User: The target is a DUF4384 domain-containing protein from Planktothrix agardhii, possibly just one domain of it, and the binder is a nanobody.

Target: MILITVTQNIFTRFNFKTLNSMTHPQLWNELKTKTTAKNKMGVVLAGNVGHLGMRHKTPNLYLDTVPINSDIWLKINLEQPGHLILLEREPSGVMCCICPSEYAPQFQVKPGETTLPQYPPSPYPVFTATEEGQEQMLAVITPDKPSLHWLEKSQQEALELDHQHLYELLTYVEGRSDSQVFYTEYQVVDVLKTV

Starting nanobody: QVQLVESGGGVVQPGRSLRLSCAASGFTISFHLMGWYRQAPGKQRELVASIYEPPGLTYYADSVKGRFTISRDNSKNTMYLQMNSLKPEDTAVYYCAKIQQTLRRDSLLVWGQGTQVTVSS

Modelled complex:
Amino acid sequence: MILITVTQNIFTRFNFKTLNSMTHPQLWNELKTKTTAKNKMGVVLAGNVGHLGMRHKTPNLYLDTVPINSDIWLKINLEQPGHLILLEREPSGVMCCICPSEYAPQFQVKPGETTLPQYPPSPYPVFTATEEGQEQMLAVITPDKPSLHWLEKSQQEALELDHQHLYELLTYVEGRSDSQVFYTEYQVVDVLKTV
Amino acid sequence: QVQLVESGGGVVQPGRSLRLSCAASGFTISFHLMGWYRQAPGKQRELVASIYEPPGLTYYADSVKGRFTISRDNSKNTMYLQMNSLKPEDTAVYYCAKIQQTLRRDSLLVWGQGTQVTVSS
Repeated sequence: MILITVTQNIFTRFNFKTLNSMTHPQLWNELKTKTTAKNKMGVVLAGNVGHLGMRHKTPNLYLDTVPINSDIWLKINLEQPGHLILLEREPSGVMCCICPSEYAPQFQVKPGETTLPQYPPSPYPVFTATEEGQEQMLAVITPDKPSLHWLEKSQQEALELDHQHLYELLTYVEGRSDSQVFYTEYQVVDVLKTV
Repeated sequence: QVQLVESGGGVVQPGRSLRLSCAASGFTISFHLMGWYRQAPGKQRELVASIYEPPGLTYYADSVKGRFTISRDNSKNTMYLQMNSLKPEDTAVYYCAKIQQTLRRDSLLVWGQGTQVTVSS
């Protein structure tokens, strides 16, 4: 009894929570706490050509708000090559894997800026922001291909993520020291309502 | 309101060509993702081709790549599908559509009424 109590207090200092007991939203938030860098990904309006030829990040390149029904691109910047797993959480709380998916089937990515959708082979060159509210995105980048069984299914279609998918991903990330985690969010707004 | 009207379907022999037209009203096609879908009897609708302008990005399903060409004439607010080397498996109702692709799935599509294409001996 006493030994168990002391051990639990020590592990609480190191955040040894039981991941399998966490809810779907709690697993998302736990992964978000693993963020390793800022301003490495975000959204831009499609067809909006920023400063030509710039390879380095400029401050505030990415949008915090997007008008409803705007066409957008997702931009992710890697300094080293890696395997990208990109997750999206919509305003409703539904979570999907966007890379790998039919929109971005190649998740082994080169250094520099990667744009989603991967057109080609995606049949669509843009995403349209159609749901008002907060969009959230998490990118997990690892040097080696992740050993996650659901990635092959997700490569064929955008996979709606459940508790087990997130639990496995977070366990994988926590089992290694070489993962990068990026986070971004933006608001989809109806400009007629923002007067 | 937004309206799409397809025309140009018909009955043709294998190896022949058809050109489908999609006249749009209520919006300007030059600023939207537009596409052609088809539905064969007993099958789900499938995206055949799409076009996004600017800069004029095109997509073709593997089954039609090299045989079909999507285009638009912005002065007529009309989209076209040139279908060459037609095969019996191209037999379907063809629909033009205004496409809004969300992060997870096709979501908001405005359809025309469709035009029948039949490829048979």

What is the site like?

Model: It spans several strands and loops. The target offers an aromatic, proline-rich surface around Y103, Y119, P123, Y124, P125 and F127, along with acidic residues including D71, E88 and E90. Numbering is sequential along each chain, with no antibody scheme. All structures and binding outcomes here are computed predictions, and none is measured.

User: What does the edit R104->L do to binding?

Model: Predicted binding becomes much weaker. In the starting nanobody, R104 in CDR3 forms salt bridges with target E88 and E90, and its backbone hydrogen-bonds to target Y103. The mutant has no reliable placement on the target, probably because leucine brings no positive charge to this acidic patch.

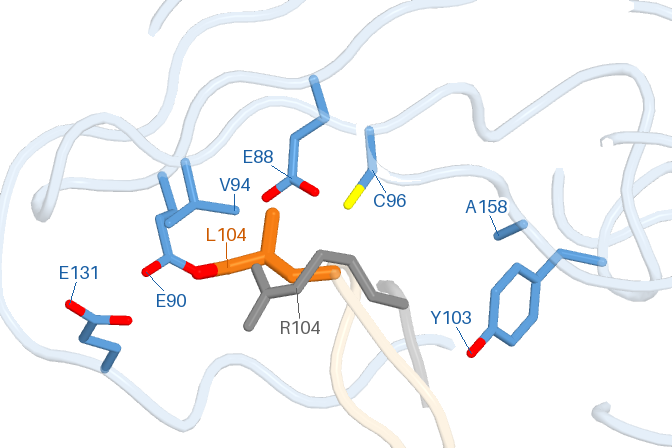
R104->L near target E88, E90 and Y103, with the old side chain gray, the new one orange and target residues blue. Here and below, any dashes link polar atoms that lie close in one sampled model; a bond that most other predictions lack is treated as absent in the text.

User: With Y52->W and I99->P together, does the nanobody attach better?

Model: No, it is predicted to attach far less well. Y52 in CDR2 hydrogen-bonds to target D71 and lies against target P125 and V126, while I99 in CDR3 touches target Y124. No dependable complex emerges for the mutant. Tryptophan lacks the hydroxyl and proline restricts the backbone, so either edit could be responsible.

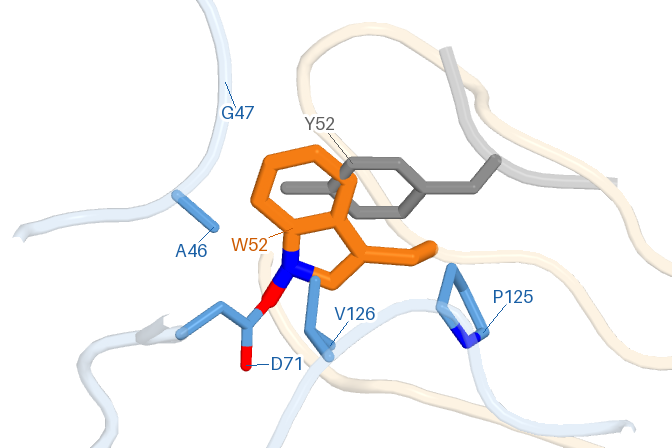
Y52->W beside target D71, P125 and V126.

User: Does Q101->L strengthen binding?

Model: Yes, predicted binding strengthens, making this the best design so far. Q101 in CDR3 hydrogen-bonds to target Y103 and rests against that ring and target Y124. Leucine gives up the bond but keeps both ring contacts, adds target F127 and preserves the backbone pairing with target T128. A nonpolar side chain seems to suit these aromatic neighbours, even though binder Y59 loses its hold on target Y119 and binder Q100 its bond to target N69.

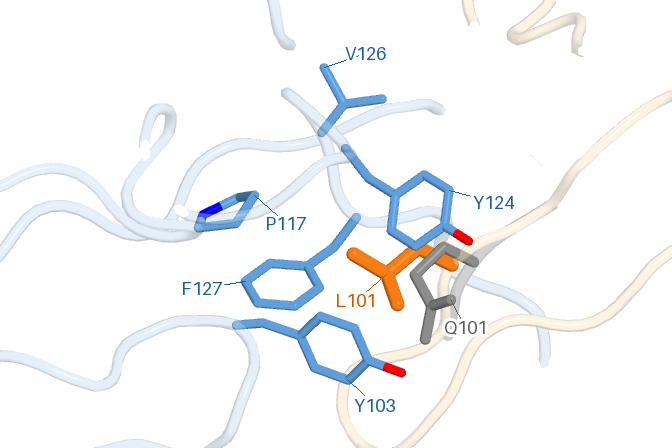
Q101->L among target Y103, Y124 and F127.

User: With L101 carried forward, would you keep or drop a mutant adding T102->Y and R104->W?

Model: Drop it; modelled binding suffers badly. Before these CDR3 edits, T102 touches target T130, and R104 forms salt bridges with target E90 and E160. Afterwards the binding position is uncertain. Losing the charge would fit the result for R104->L, but the bulky tyrosine may also contribute.

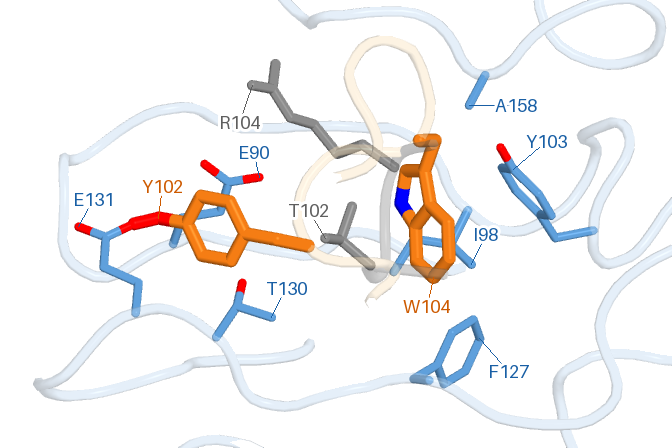
T102->Y and R104->W with target E90, T130 and E131.

User: Is L103->I a gain or a loss?

Model: Seemingly a large loss in predicted binding. L103 in CDR3 nestles among target L74, E88, I98, F127 and M137, whereas the mutant cannot be placed with confidence. Isoleucine is just as large but branches nearer the backbone, which suggests that shape matters in this mostly nonpolar pocket.

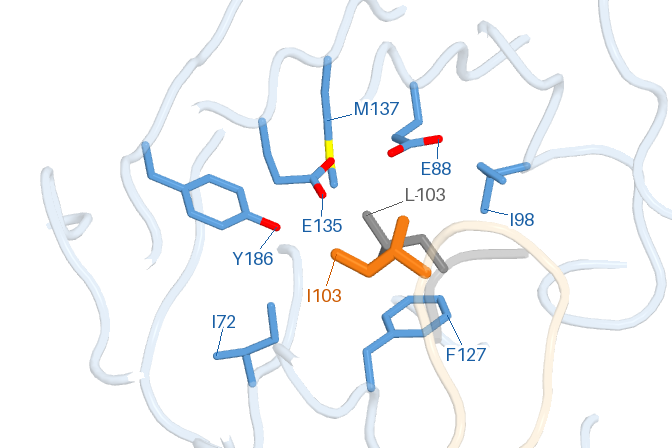
L103->I among target E88, I98, F127 and M137.

User: What consequence does Y52->P have?

Model: Binding is expected to become much weaker. Proline has neither the hydroxyl that bonds to target D71 nor the aromatic ring that covers target P125 and V126, and it may distort CDR2. With no trustworthy model of the mutant complex, these causes cannot be separated.

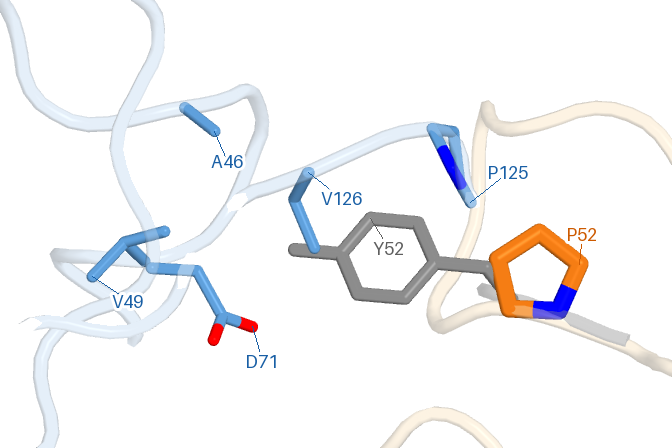
Y52->P laid onto the earlier design's pose, near target D71, P125 and V126.

User: Does the nanobody attach better after L33->W?

Model: No, it attaches far less well in the prediction. L33 in CDR1 sits against target Y124 and P125, and the tryptophan mutant finds no convincing fit. The much larger side chain plausibly crowds this target loop.

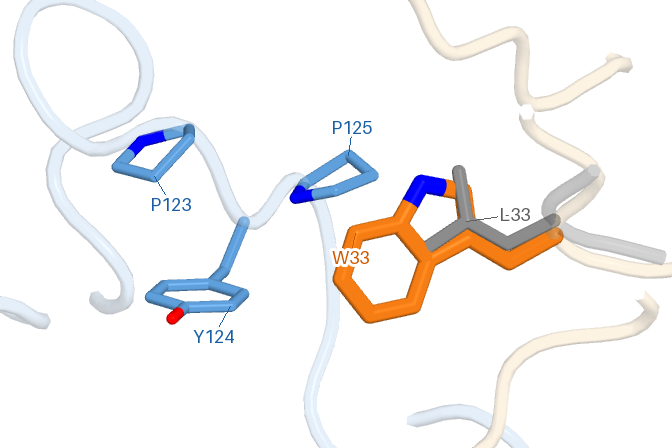
L33->W beside target P123, Y124 and P125.

User: Does Y59->I make binding stronger?

Model: No, computed binding gets much weaker. Y59 in CDR2 leans on target P123, and with isoleucine the whole arrangement becomes uncertain. Flat aromatic rings often stack well on proline, something a branched aliphatic side chain may fail to reproduce.

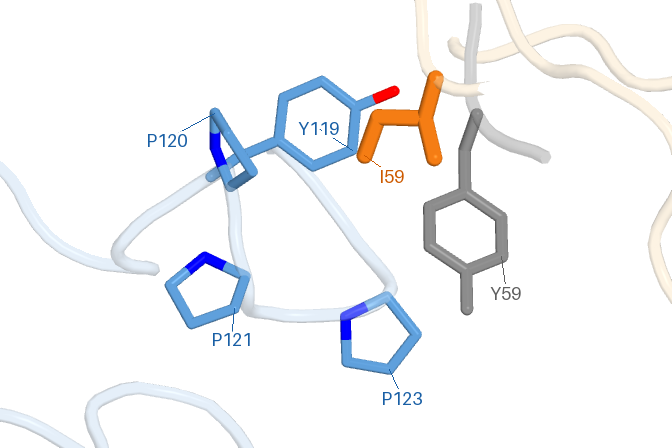
Y59->I near target Y119, P121 and P123.

User: Would you keep L103->V?

Model: Drop it; predicted binding suffers heavily. Leucine reaches into the pocket around target I98, F127 and M137, while the valine mutant yields no reliable contacts to compare. Valine is shorter and branches early like isoleucine, so both results suggest a need for leucine's shape.

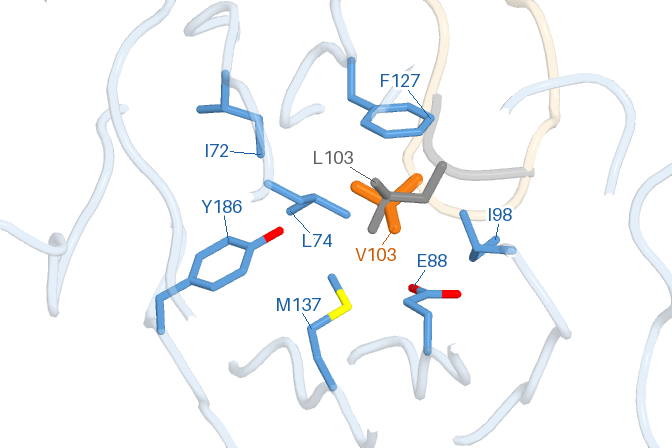
L103->V among target L74, I98, F127 and M137.

User: Is S107->V a gain or a loss, in your view?

Model: Seemingly a large gain in predicted binding, so V107 joins L101 in the best design so far. S107 in CDR3 has no consistent target contact, but valine rests against target Y124, probably extending the nonpolar cover of that ring. Elsewhere, binder Y59 regains its backbone hydrogen bond to target Y119, binder R104 gains a hydrogen bond to target S92, and binder L103 loses touch with target M137.

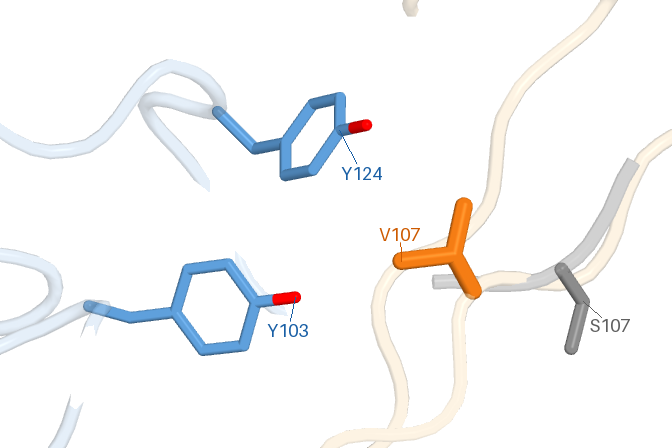
S107->V beside target Y103 and Y124.

User: What does Y59->I do now that V107 is present?

Model: Modelled binding becomes weaker. Tyrosine touches target P123 and bonds through its backbone to target Y119, whereas isoleucine holds no lasting contact. The nanobody's framework also loses its grip: Y37 no longer hydrogen-bonds to target Y124, and L47 leaves target P123 and Y124. The ring at 59 may help seat this whole face of the binder.

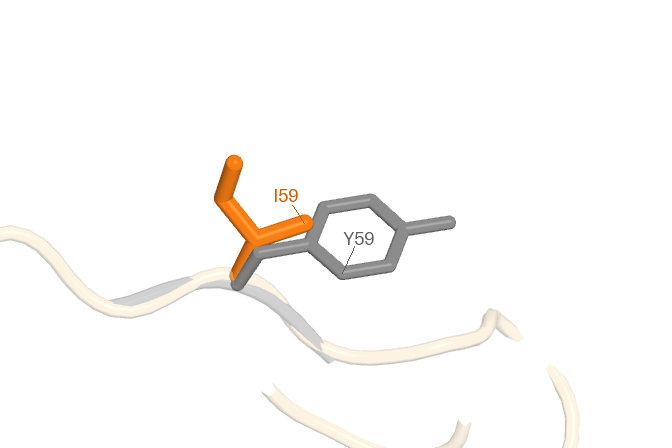
Y59->I, with the old binder laid onto the new pose and no target residue close enough to draw.

User: Do L33->I and R105->Y together make it attach better?

Model: No, it is predicted to attach less well. In CDR1, I33 keeps target P125 and V126 but loses target Y124. In CDR3, R105 forms a salt bridge with target E102 and hydrogen bonds to the target backbone at C97, S154 and E157. Tyrosine trades these for a bond to the backbone of target I98 and added packing against target I98 and F127. The new packing may not repay the lost polar network, though neither edit is tested alone.

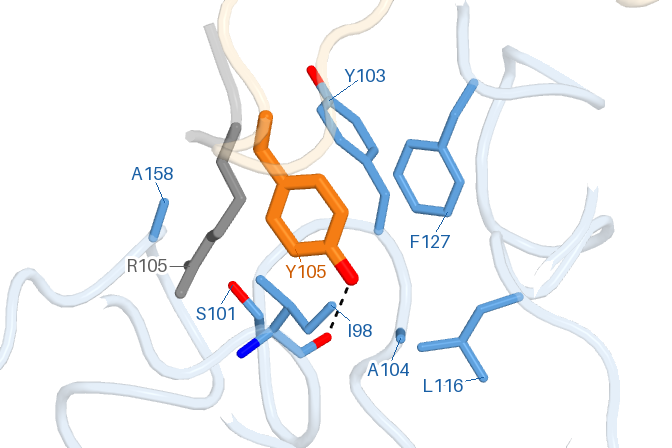
R105->Y among target I98, S101, Y103, F127 and A158.

User: Does combining L101->F with T102->N strengthen binding?

Model: No, predicted binding gets weaker. Both CDR3 positions keep their contacts, with F101 adding target P117 and N102 adding a hydrogen bond to target T130, so the local contacts do not explain the result. The cost may lie elsewhere, since binder Y37, Y59 and R104 lose hydrogen bonds to target Y124, Y119 and S92, respectively.

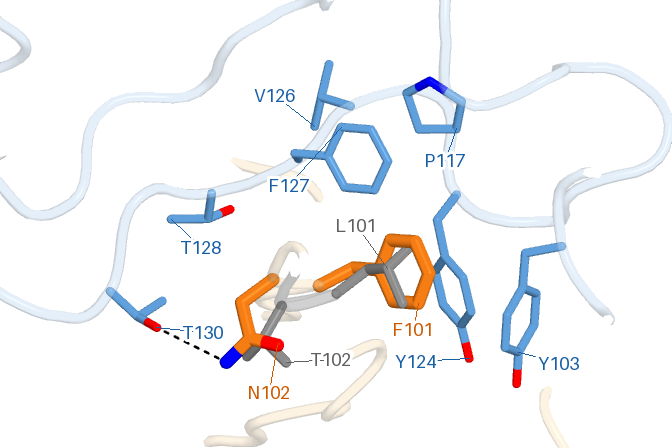
L101->F and T102->N with target Y103, P117, F127 and T130.

User: Would you keep or drop the mutant with F31->E and P55->A?

Model: Keep it; predicted binding improves, and both edits enter the best design so far. Position 31 in CDR1 only grazes target D71 with either side chain. In CDR2, P55 has no stable contact, whereas A55 meets target W73, and neighbouring binder P54 gains a backbone-to-backbone hydrogen bond with target N48. Binder S50 loses its bond to the backbone of target P123. Removing a proline may let CDR2 settle differently, but the credit belongs to the pair of edits.

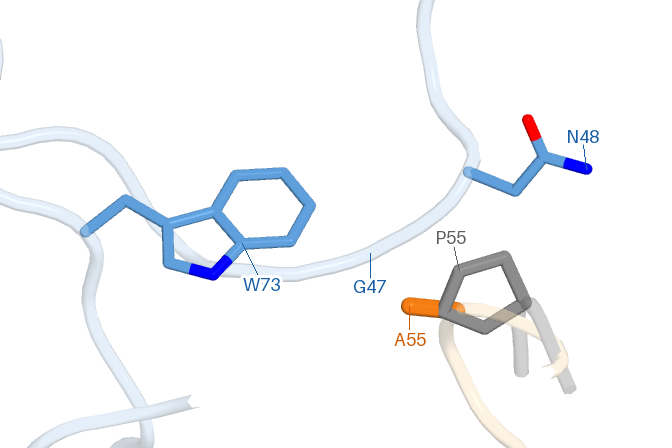
P55->A near target G47, N48 and W73.

User: Is H32->N a gain or a loss?

Model: Seemingly neither; computed binding is about the same, and H32 stays. This CDR1 histidine only brushes target D71, and asparagine makes no persistent contact, so there appears to be little at stake in the swap.

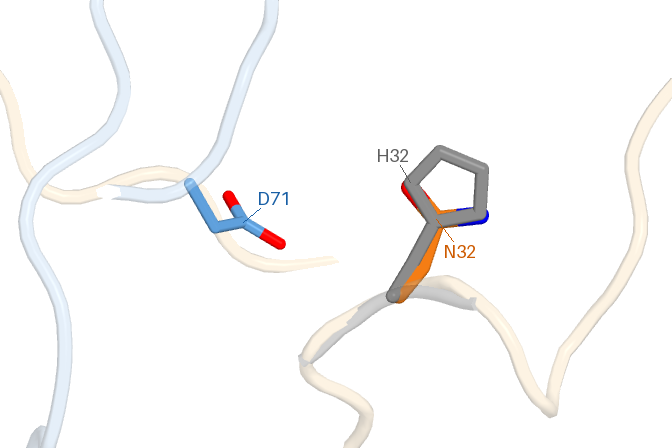
H32->N near target D71.

User: What effect does L103->G have?

Model: Predicted binding becomes much weaker. Leucine presses against target E88 and F127, while glycine only skims these and nearby residues. Removing the side chain probably leaves the pocket unfilled and may loosen CDR3.

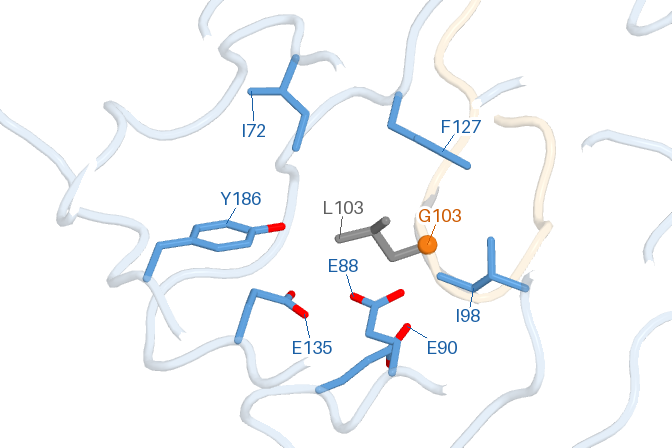
L103->G among target E88, E90, I98 and F127.

User: Which design comes out best overall?

Model: The one carrying F31->E, P55->A, Q101->L and S107->V. It is predicted to bind far better than the starting nanobody, and its interface is modelled with confidence.

Its sequence: QVQLVESGGGVVQPGRSLRLSCAASGFTISEHLMGWYRQAPGKQRELVASIYEPAGLTYYADSVKGRFTISRDNSKNTMYLQMNSLKPEDTAVYYCAKIQLTLRRDVLLVWGQGTQVTVSS

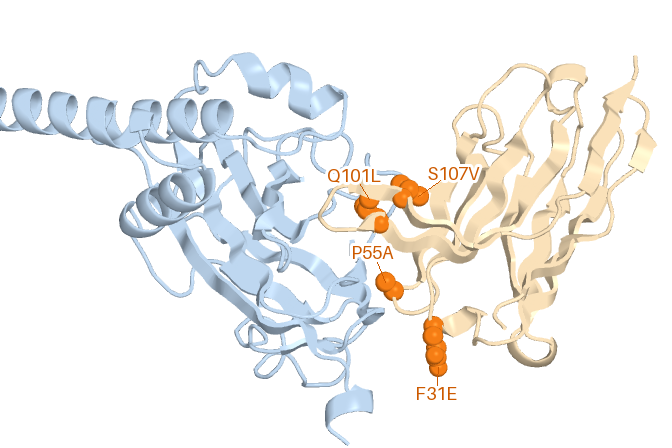
The whole final complex, with the target pale blue, the binder pale orange and the side chains that differ from the start as orange spheres.

User: What does this target want from a binder?

Model: The predictions favor modestly sized nonpolar side chains around target Y124. Binder L101 and V107 each help as single edits, and binder L33, L47 and I99 touch the same ring. They also favor leucine at binder 103 beside target F127, and tyrosines at binder 52 and 59, facing target D71 and the proline-rich loop. Arginines at binder 104 and 105 suit target E90 and E102, although the evidence for 105 comes from a double mutant. Binder E31 and A55 are supported only together.

The predictions argue against removing the charge at binder 104, shortening or rebranching L103, and placing tryptophan at 33, proline at 52 or isoleucine at 59. They also caution against adding local contacts at the expense of hydrogen bonds elsewhere in the interface.